Substitutions in a nanobody against an ArsR family regulator

The binder covers a surface made of short strands and their connecting loops, edged by helices, on an ArsR family transcriptional regulator from Methylococcaceae. Every structure here is a model, and every gain, loss or tie in binding is a computed estimate rather than a measurement.

The target sequence is MTKQIDLAAEIRRLHLLKTLQVASGYRASADLLKMALQNMGDAAPTSVIKADLAWLEQLGLVSTTEHSGMTIALLRNEGVDVASGTSVVPGIARAQPE

The starting nanobody is EVQLVESGGGTVQPGGSLRLSCEVSGTTSDIYSYGWDRQAPGKQRELVATITVDGEIEYADSVKGRFAISRDKDKNTVYLEMNNLKPEDTAVYYCDVITEAALLYGEEPSWGQGTQVTVSS

Structure prediction before any mutation:
């Protein structure tokens, strides 16, 4: 049970980083990220998306700000390395090498 | 229609400097941030620098300490001051903007043609 939930979270976290990597300015709102994940078949509630962003921020892979009522995530340079598969971080699914 | 006009590119020797500018018009919602991307021949486009209207600035690791992004809020203009240029900085440089609408609903297309920066070795 817990391992399946952890694996789902690990995959979702990778999808968040990859979505940010292709976004303009490496930025997206939490709402846009939720829609993007839904389109990838990895739908999750807003609260889960925001919890994942907070988790990623604690590791220095993203940062978040509040603007006009939006939570905006920024992919940091360390997060680019994880999204591309250059770095591997426990708790995030491993990106396939390009 | 969003219009982005980049200028200031050129050819310089290693160690040289250039200052890029980009004038933005035609936005239908408030601008949240400006950015510079670059693309070298045969390589993927990469983010170089961003600046938000709240003053938050980020740089790619490869340009930290050499490049400086700034903006003129009165003119919707963003600048990239590039110092100590290296051959690996050779690329077409594009500016972009993120509007508040783009943050909520998705990215709007870029209309700029870019400006060439060449650092001859």
């Amino acid at each position: 049970m817990t391992k399946q939930i952890d694996l789902a979270a690990e995959i979702r976290r990778l999808h968040l980083l990859k979505t940010l990597q292709v976004a303009s300015g490496y930025r997206a709102s939490a709402d846009l990220l939720k829609m993007a994940l839904q389109n990838m078949g990895d739908a999750a509630p807003t609260s889960v998306i925001k919890a994942d962003l907070a988790w990623l921020e604690q590791l220095g892979l993203v940062s978040t700000t509040e603007h006009s009522g939006m939570t905006i995530a920024l992919l940091r340079n360390e997060g680019v390395d994880v999204a591309s598969g250059t770095s591997v971080v426990p708790g995030i699914a491993r990106a396939q090498p390009e | 229609e969003v219009q982005l006009v980049e200028s200031g590119g050129g050819t310089v020797q290693p160690g040289g400097s250039l200052r890029l500018s980009c004038e933005v018009s035609g936005t239908t919602s408030d601008i949240y941030s400006y950015g510079w991307d670059r693309q070298a021949p045969g390589k993927q486009r990469e983010l170089v620098a961003t600046i938000t209207v709240d003053g938050e600035i980020e740089y790619a690791d490869s340009v930290k300490g050499r490049f400086a992004i700034s903006r003129d809020k009165d003119k919707n203009t963003v600048y990239l001051e590039m110092n100590n240029l290296k051959p690996e900085d050779t690329a077409v440089y594009y500016c972009d903007v993120i509007t508040e609408a783009a943050l909520l609903y998705g990215e709007e297309p870029s209309w700029g043609q870019g400006t060439q920066v060449t650092v001859s070795s």

Residues are numbered sequentially along each chain, not by an antibody scheme. In the starting model, the binder's CDR1 lies against the target's His67 and Ile72, and CDR2 meets Arg27, Leu74, Arg76 and Asn77. CDR3 reaches target residues from Ser24 to Ser29 and from His67 to Ile72, while the framework touches Gly25, Tyr26 and Asn77. Each variant is compared with the parent, meaning the best design up to that point.

Leucine in place of Glu58, in the binder's CDR2, is evaluated for its effect on binding, and the computed call is favorable. The glutamate packs on the target's Leu74 and forms a salt bridge with Arg76. Leucine gives up the salt bridge and lies against both residues, which suggests that nonpolar contact is worth more here than the charge pair. Elsewhere, the binder's Thr50 gains packing on the target's Arg27, and its Glu100 loses a hydrogen bond to Ser68. This variant becomes the parent.

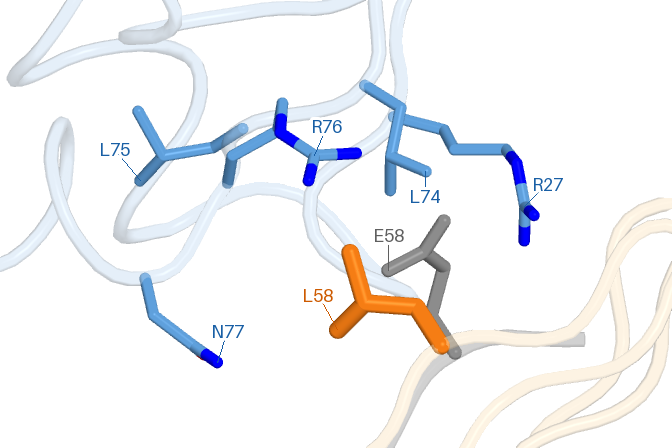
Leucine (orange) in place of Glu58 (gray), with target residues in blue, including Leu74, Arg76 and Asn77. The close-ups each come from a single predicted structure, whose polar contacts are dashed; some don't hold up in repeat predictions, and the text doesn't count them.

Here lysine in place of Glu108, in CDR3, is examined, and predicted binding is diminished by it. Neither side chain keeps a steady contact with the target, so the contacts do not explain the loss. The charge reversal may act at a distance or alter the loop. Glu108 stays.

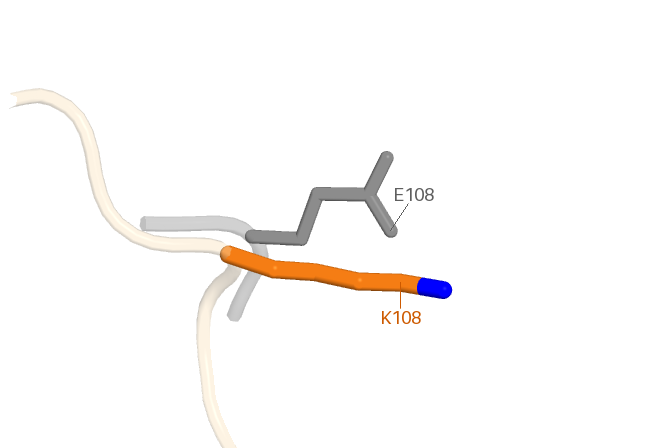
Lysine in place of Glu108, with no target residue near enough to draw.

It seems from the model that phenylalanine in place of Tyr32, in CDR1, is unfavorable to binding. Tyrosine rests on the target's His67 and Ile72, whereas phenylalanine keeps only His67. The two differ by a hydroxyl, which may extend the side chain's reach or help seat the ring against Ile72. The parent keeps its tyrosine.

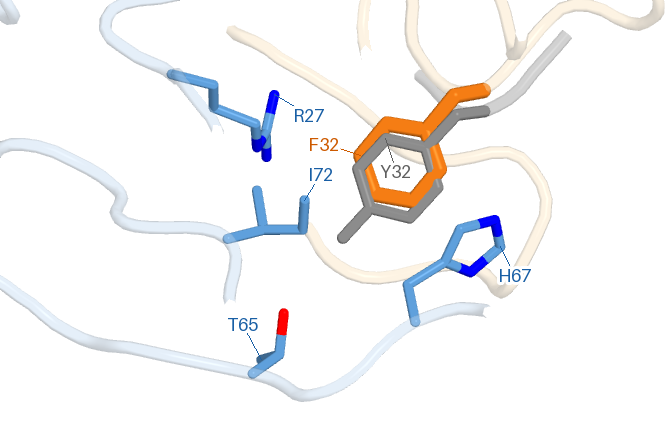
Phenylalanine in place of Tyr32, near the target's Arg27, Thr65, His67 and Ile72.

With tyrosine in place of Val97, in CDR3, the binder is predicted to hold the target more loosely. Valine only grazes the target's Ser24, and the much larger tyrosine finds no lasting partner. The binder's Leu103 actually gains packing on the target's Arg27 and a backbone-to-backbone hydrogen bond with Ser29, so the contacts leave the decline unexplained. The substitution is dropped.

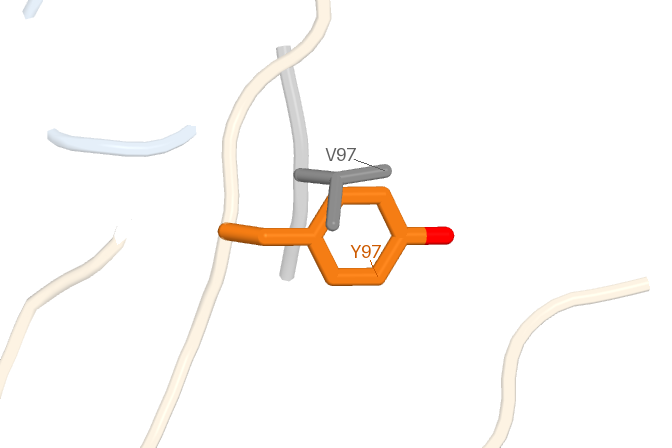
Tyrosine in place of Val97, with no target residue within drawing range.

Arginine in place of Leu58, in CDR2, is evaluated, and the predicted effect is unfavorable. Leucine lies on the target's Leu74 and Arg76. Arginine keeps Leu74, reaches Tyr26, and hydrogen bonds to Asn77 and the backbone of Leu75, while the binder's Glu100 recovers its bond to the target's Ser68. Packing on Arg76 is lost, however, and placing a positive charge beside that target arginine plausibly costs more than the new bonds return. Leu58 stays.

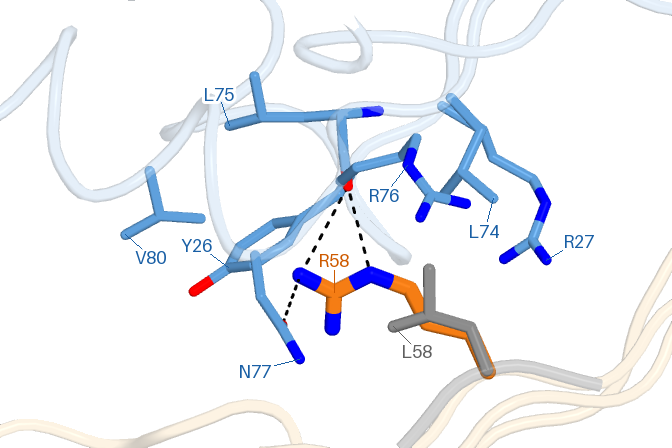
Arginine in place of Leu58, among the target's Tyr26, Leu74, Leu75, Arg76 and Asn77.

When aspartate in place of Tyr32 is examined, predicted binding is greatly diminished. The CDR1 tyrosine covers the target's His67 and Ile72, but with aspartate the model finds no reliable arrangement of the complex. A short, charged side chain is probably a poor substitute for a broad ring against these residues. The variant is set aside.

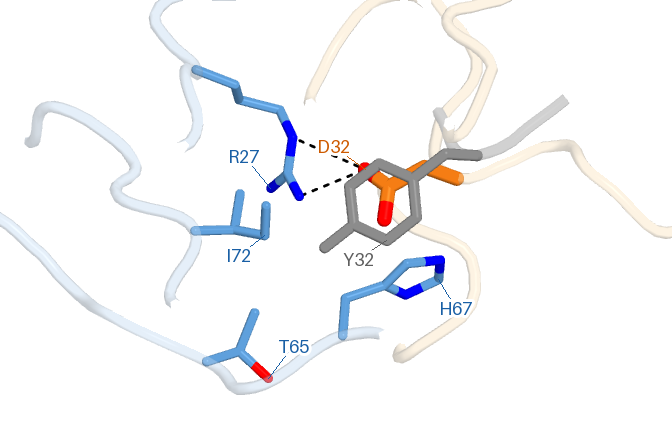
Aspartate in place of Tyr32, shown with the target's Arg27, Thr65, His67 and Ile72.

Phenylalanine in place of Leu103, in CDR3, appears in the model to be strongly unfavorable to binding. Leucine packs on the target's Met70 and Ile72, and its backbone hydrogen bonds to Ser29. The variant cannot be placed on the target with confidence. Since both side chains are hydrophobic, shape is the likely problem, with a rigid ring failing to fit where a branched chain does. Leu103 is retained.

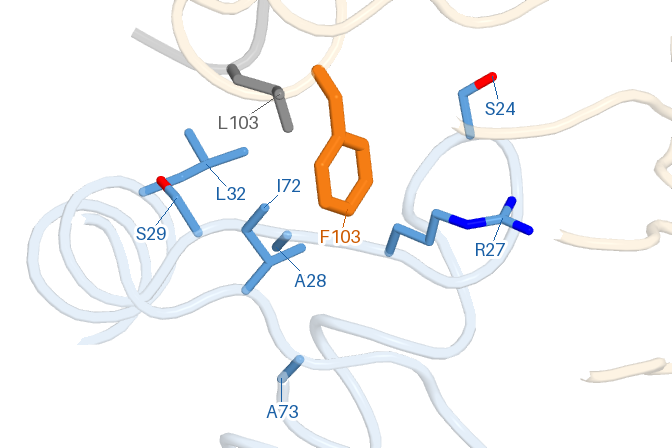
Phenylalanine in place of Leu103, near the target's Arg27, Ala28, Ser29, Leu32 and Ile72.

With valine in place of Ile98, in CDR3, the binder is predicted to hold the target much more tightly. Isoleucine contacts the target's Ser24 and Arg27, while valine, one carbon smaller, contacts Gly25 and Arg27. The binder's Tyr32 and Ser33 now also pack on Arg27, and its framework Leu47 meets the target's Leu74. In exchange, the binder's Thr50 loses its packing on Arg27 and Leu103 loses Met70. The smaller side chain may let CDR1 close in around the target arginine. This variant, carrying Leu58 and Val98, becomes the parent.

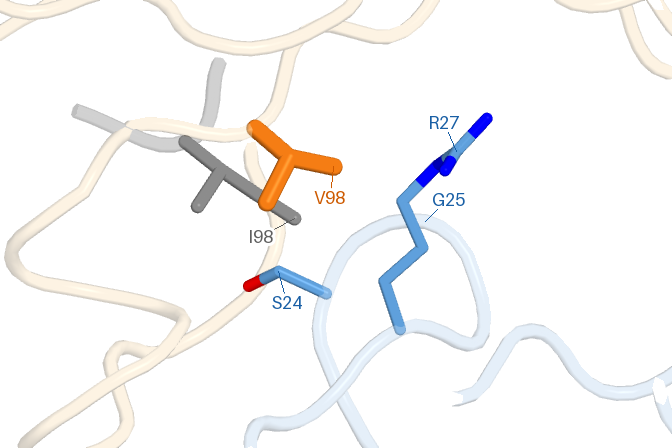
Valine in place of Ile98, beside the target's Ser24, Gly25 and Arg27.

Arginine in place of Ser33, in CDR1, is evaluated, and the computed call is strongly unfavorable. Serine both hydrogen bonds to the target's Arg27 and packs against it. With arginine, no dependable binding arrangement emerges. A long, positive side chain would be expected to crowd and repel Arg27, where a small hydroxyl can partner it. Ser33 stays.

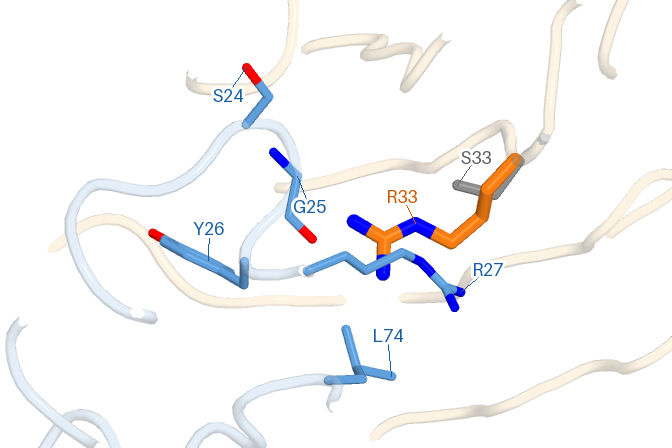
Arginine in place of Ser33, with the variant overlaid on the parent's pose near the target's Gly25, Tyr26, Arg27 and Leu74.

Here proline in place of Thr52, in CDR2, is examined, and predicted binding is sharply reduced. Threonine only brushes the target's Arg27, and proline makes no steady contact. The larger changes are nearby, where the binder's Asp54 and Glu56 lose their hydrogen bonds to the target's His67 and Thr65, respectively, and its Ser33 stops packing on Arg27. Proline restricts the backbone and lacks an amide hydrogen, so it may reshape the loop that presents those acidic residues. It is not kept.

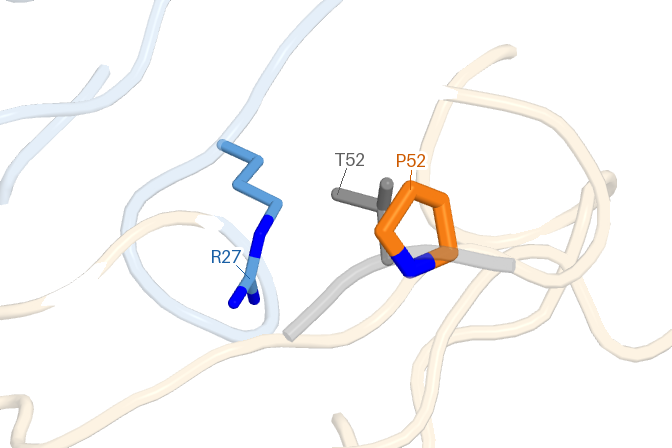
Proline in place of Thr52, near the target's Arg27.

It seems from the model that histidine in place of Glu100, in CDR3, is highly unfavorable to binding. Glutamate hydrogen bonds to the target's His67, and the histidine variant has no convincing placement on the target. A flexible carboxylate is a good acceptor for a histidine ring, and a second ring probably cannot match its reach or charge. Glu100 remains.

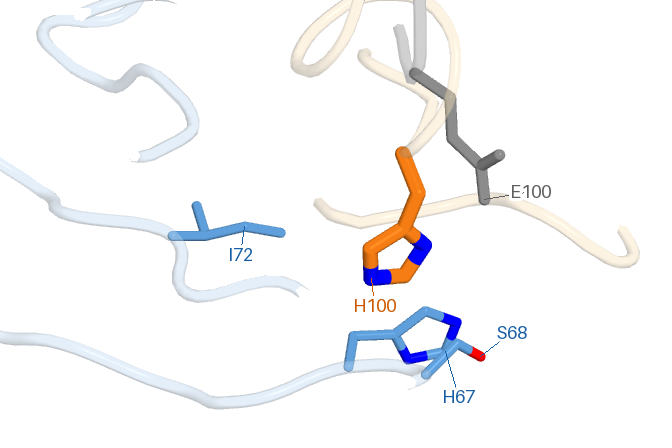
Histidine in place of Glu100, near the target's His67, Ser68 and Ile72.

With lysine in place of Tyr32, the binder is predicted to hold the target far more loosely. In this parent, the tyrosine lies against the target's Arg27 as well as His67 and Ile72. Lysine yields no trustworthy model of the complex. Repulsion from Arg27 may contribute, but aspartate also fares badly here, so loss of the ring is the simpler shared explanation. The parent is unchanged.

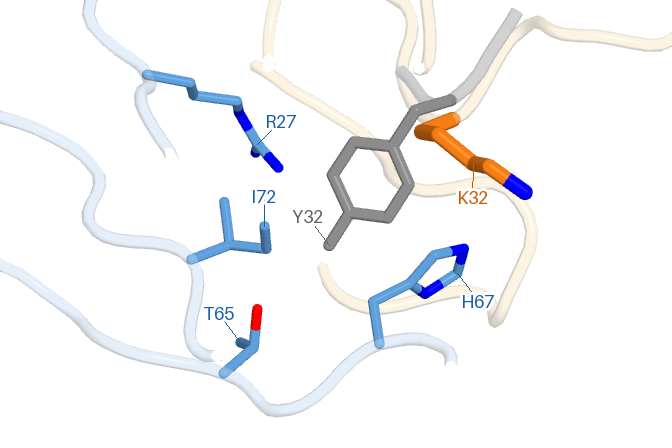
Lysine in place of Tyr32, with the target's Arg27, Thr65, His67 and Ile72.

Serine in place of Asp54, in CDR2, is evaluated, and the predicted effect is unfavorable. Aspartate hydrogen bonds to the target's His67, whereas the shorter, neutral serine holds no steady contact. The binder's Glu56 also loses its bond to the target's Thr65. New hydrogen bonds from the binder's framework, the Arg45 backbone to Tyr26 and Glu46 to Asn77, apparently do not compensate. Asp54 stays.

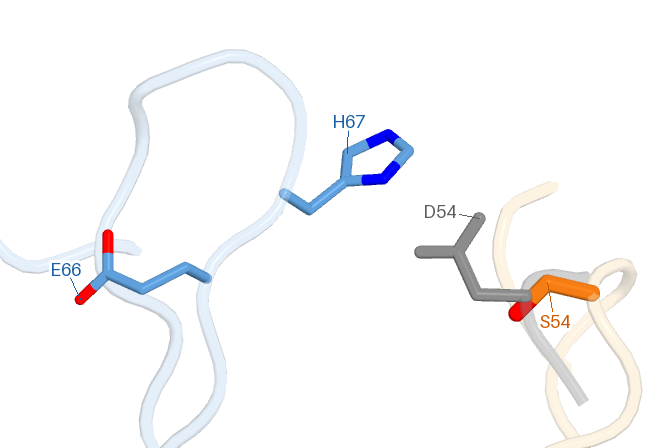
Serine in place of Asp54, beside the target's Glu66 and His67.

When valine in place of Glu107, in CDR3, is examined, predicted binding is essentially unaffected. Glutamate makes a backbone hydrogen bond to the target's Ser24, which valine only skims. Meanwhile, the binder's Gln44 gains a hydrogen bond to the target's Ser84, and its Arg45 backbone gains one to Tyr26. These changes may offset each other, or the glutamate may simply contribute little. The parent keeps Glu107.

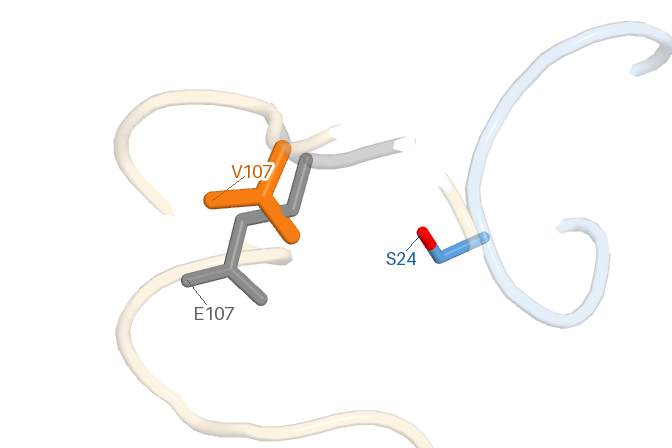
Valine in place of Glu107, next to the target's Ser24.

Tyrosine in place of Leu103 appears in the model to be very unfavorable to binding. In this parent, the CDR3 leucine nestles against the target's Arg27, Ala28 and Ile72, with its backbone hydrogen bonded to Ser29. With tyrosine, the model cannot settle on a credible complex. As with phenylalanine, the ring is probably too bulky for the site and may pull the backbone away from Ser29. Leu103 stays.

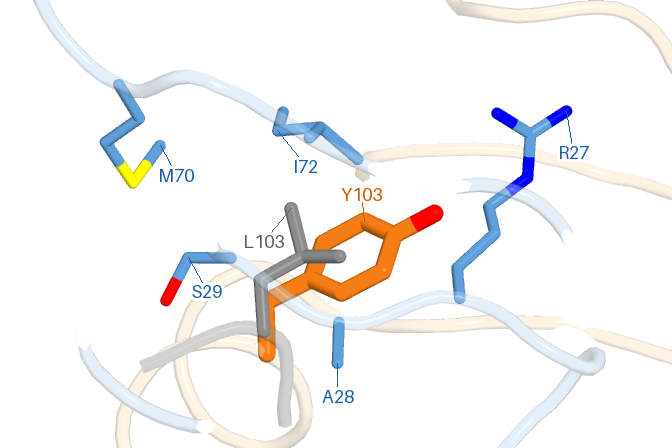
Tyrosine in place of Leu103, with the variant overlaid on the parent's pose near the target's Arg27, Ala28, Ser29, Met70 and Ile72.

With tyrosine in place of Leu58, the binder is predicted to hold the target about as well as the parent does. Leucine here packs on the target's Leu74. Tyrosine covers both Leu74 and Arg76, and the binder's Arg45 backbone picks up a hydrogen bond to the target's Tyr26, without a net gain. Taken with glutamate and arginine, this suggests that the position prefers an uncharged side chain able to pack, with some freedom in size. Leu58 is retained.

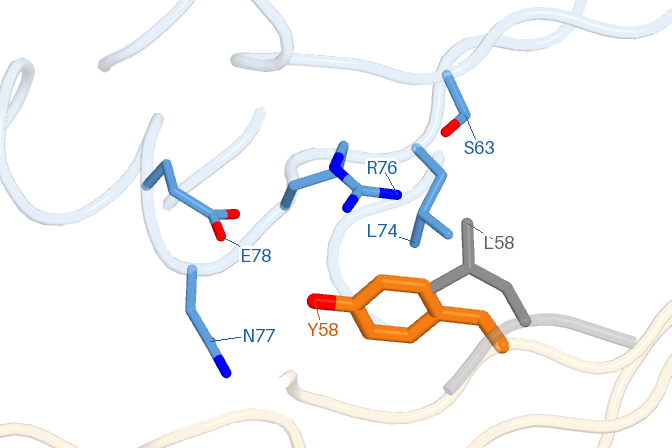
Tyrosine in place of Leu58, near the target's Ser63, Leu74, Arg76, Asn77 and Glu78.

Serine in place of Tyr32 is evaluated, and the computed call is strongly unfavorable. Where tyrosine spans the target's Arg27, His67 and Ile72, serine makes only glancing contact with His67. The binder also loses contacts from Glu56 to the target's Thr65, Val98 to Gly25, and the Glu107 backbone to Ser24, although its Arg45 backbone gains a bond to Tyr26. A hydroxyl without the ring seems unable to support this part of the interface. Tyr32 stays.

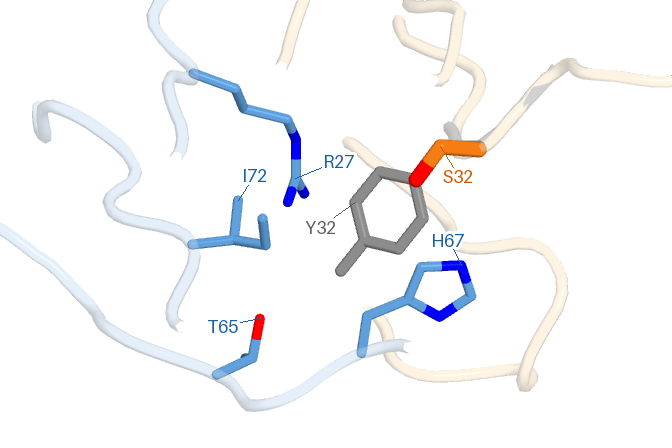
Serine in place of Tyr32, facing the target's Arg27, Thr65, His67 and Ile72.

The best design overall carries leucine in place of Glu58 and valine in place of Ile98. It is predicted to bind far better than the starting nanobody, with moderate confidence in the modelled interface.

Its sequence is EVQLVESGGGTVQPGGSLRLSCEVSGTTSDIYSYGWDRQAPGKQRELVATITVDGEILYADSVKGRFAISRDKDKNTVYLEMNNLKPEDTAVYYCDVVTEAALLYGEEPSWGQGTQVTVSS

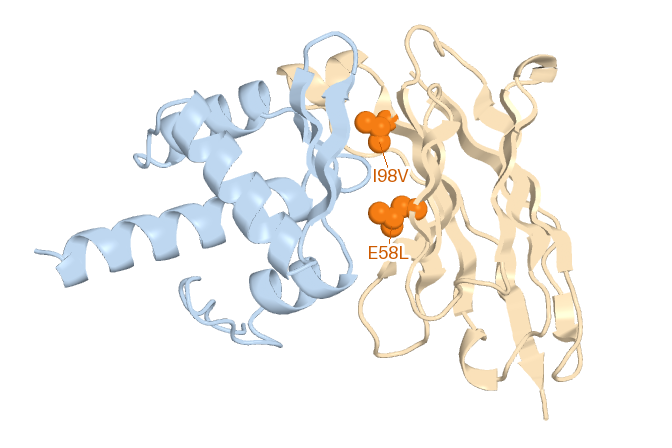
The final complex, with the target in pale blue, the binder in pale orange, and the substituted Leu58 and Val98 side chains as orange spheres.

The predictions favor a binder that fits closely around the target's Arg27 and His67. At binder position 32 they favor tyrosine, which spans both residues and Ile72. Phenylalanine falls short, and small or charged replacements fall much further. Around the target's Arg27, the preferred binder side chains are compact: serine at 33, valine at 98, and leucine at 103, whose backbone also bonds to the target's Ser29. The target's His67 is best served by the binder's acidic Asp54 and Glu100. Over the target's Leu74, binder position 58 does best with an uncharged packing residue, either leucine or tyrosine, while position 107 tolerates valine.

The predictions argue against positive charge at binder positions 32, 33 and 58, which face target arginines, and against aromatic rings at 103 or proline at 52. They also disfavor tyrosine at 97 and lysine at 108, for reasons the contacts do not reveal. The binder's Asp61 sits close to the like-charged Glu78 of the target, and whether relieving that pairing improves predicted binding is untested.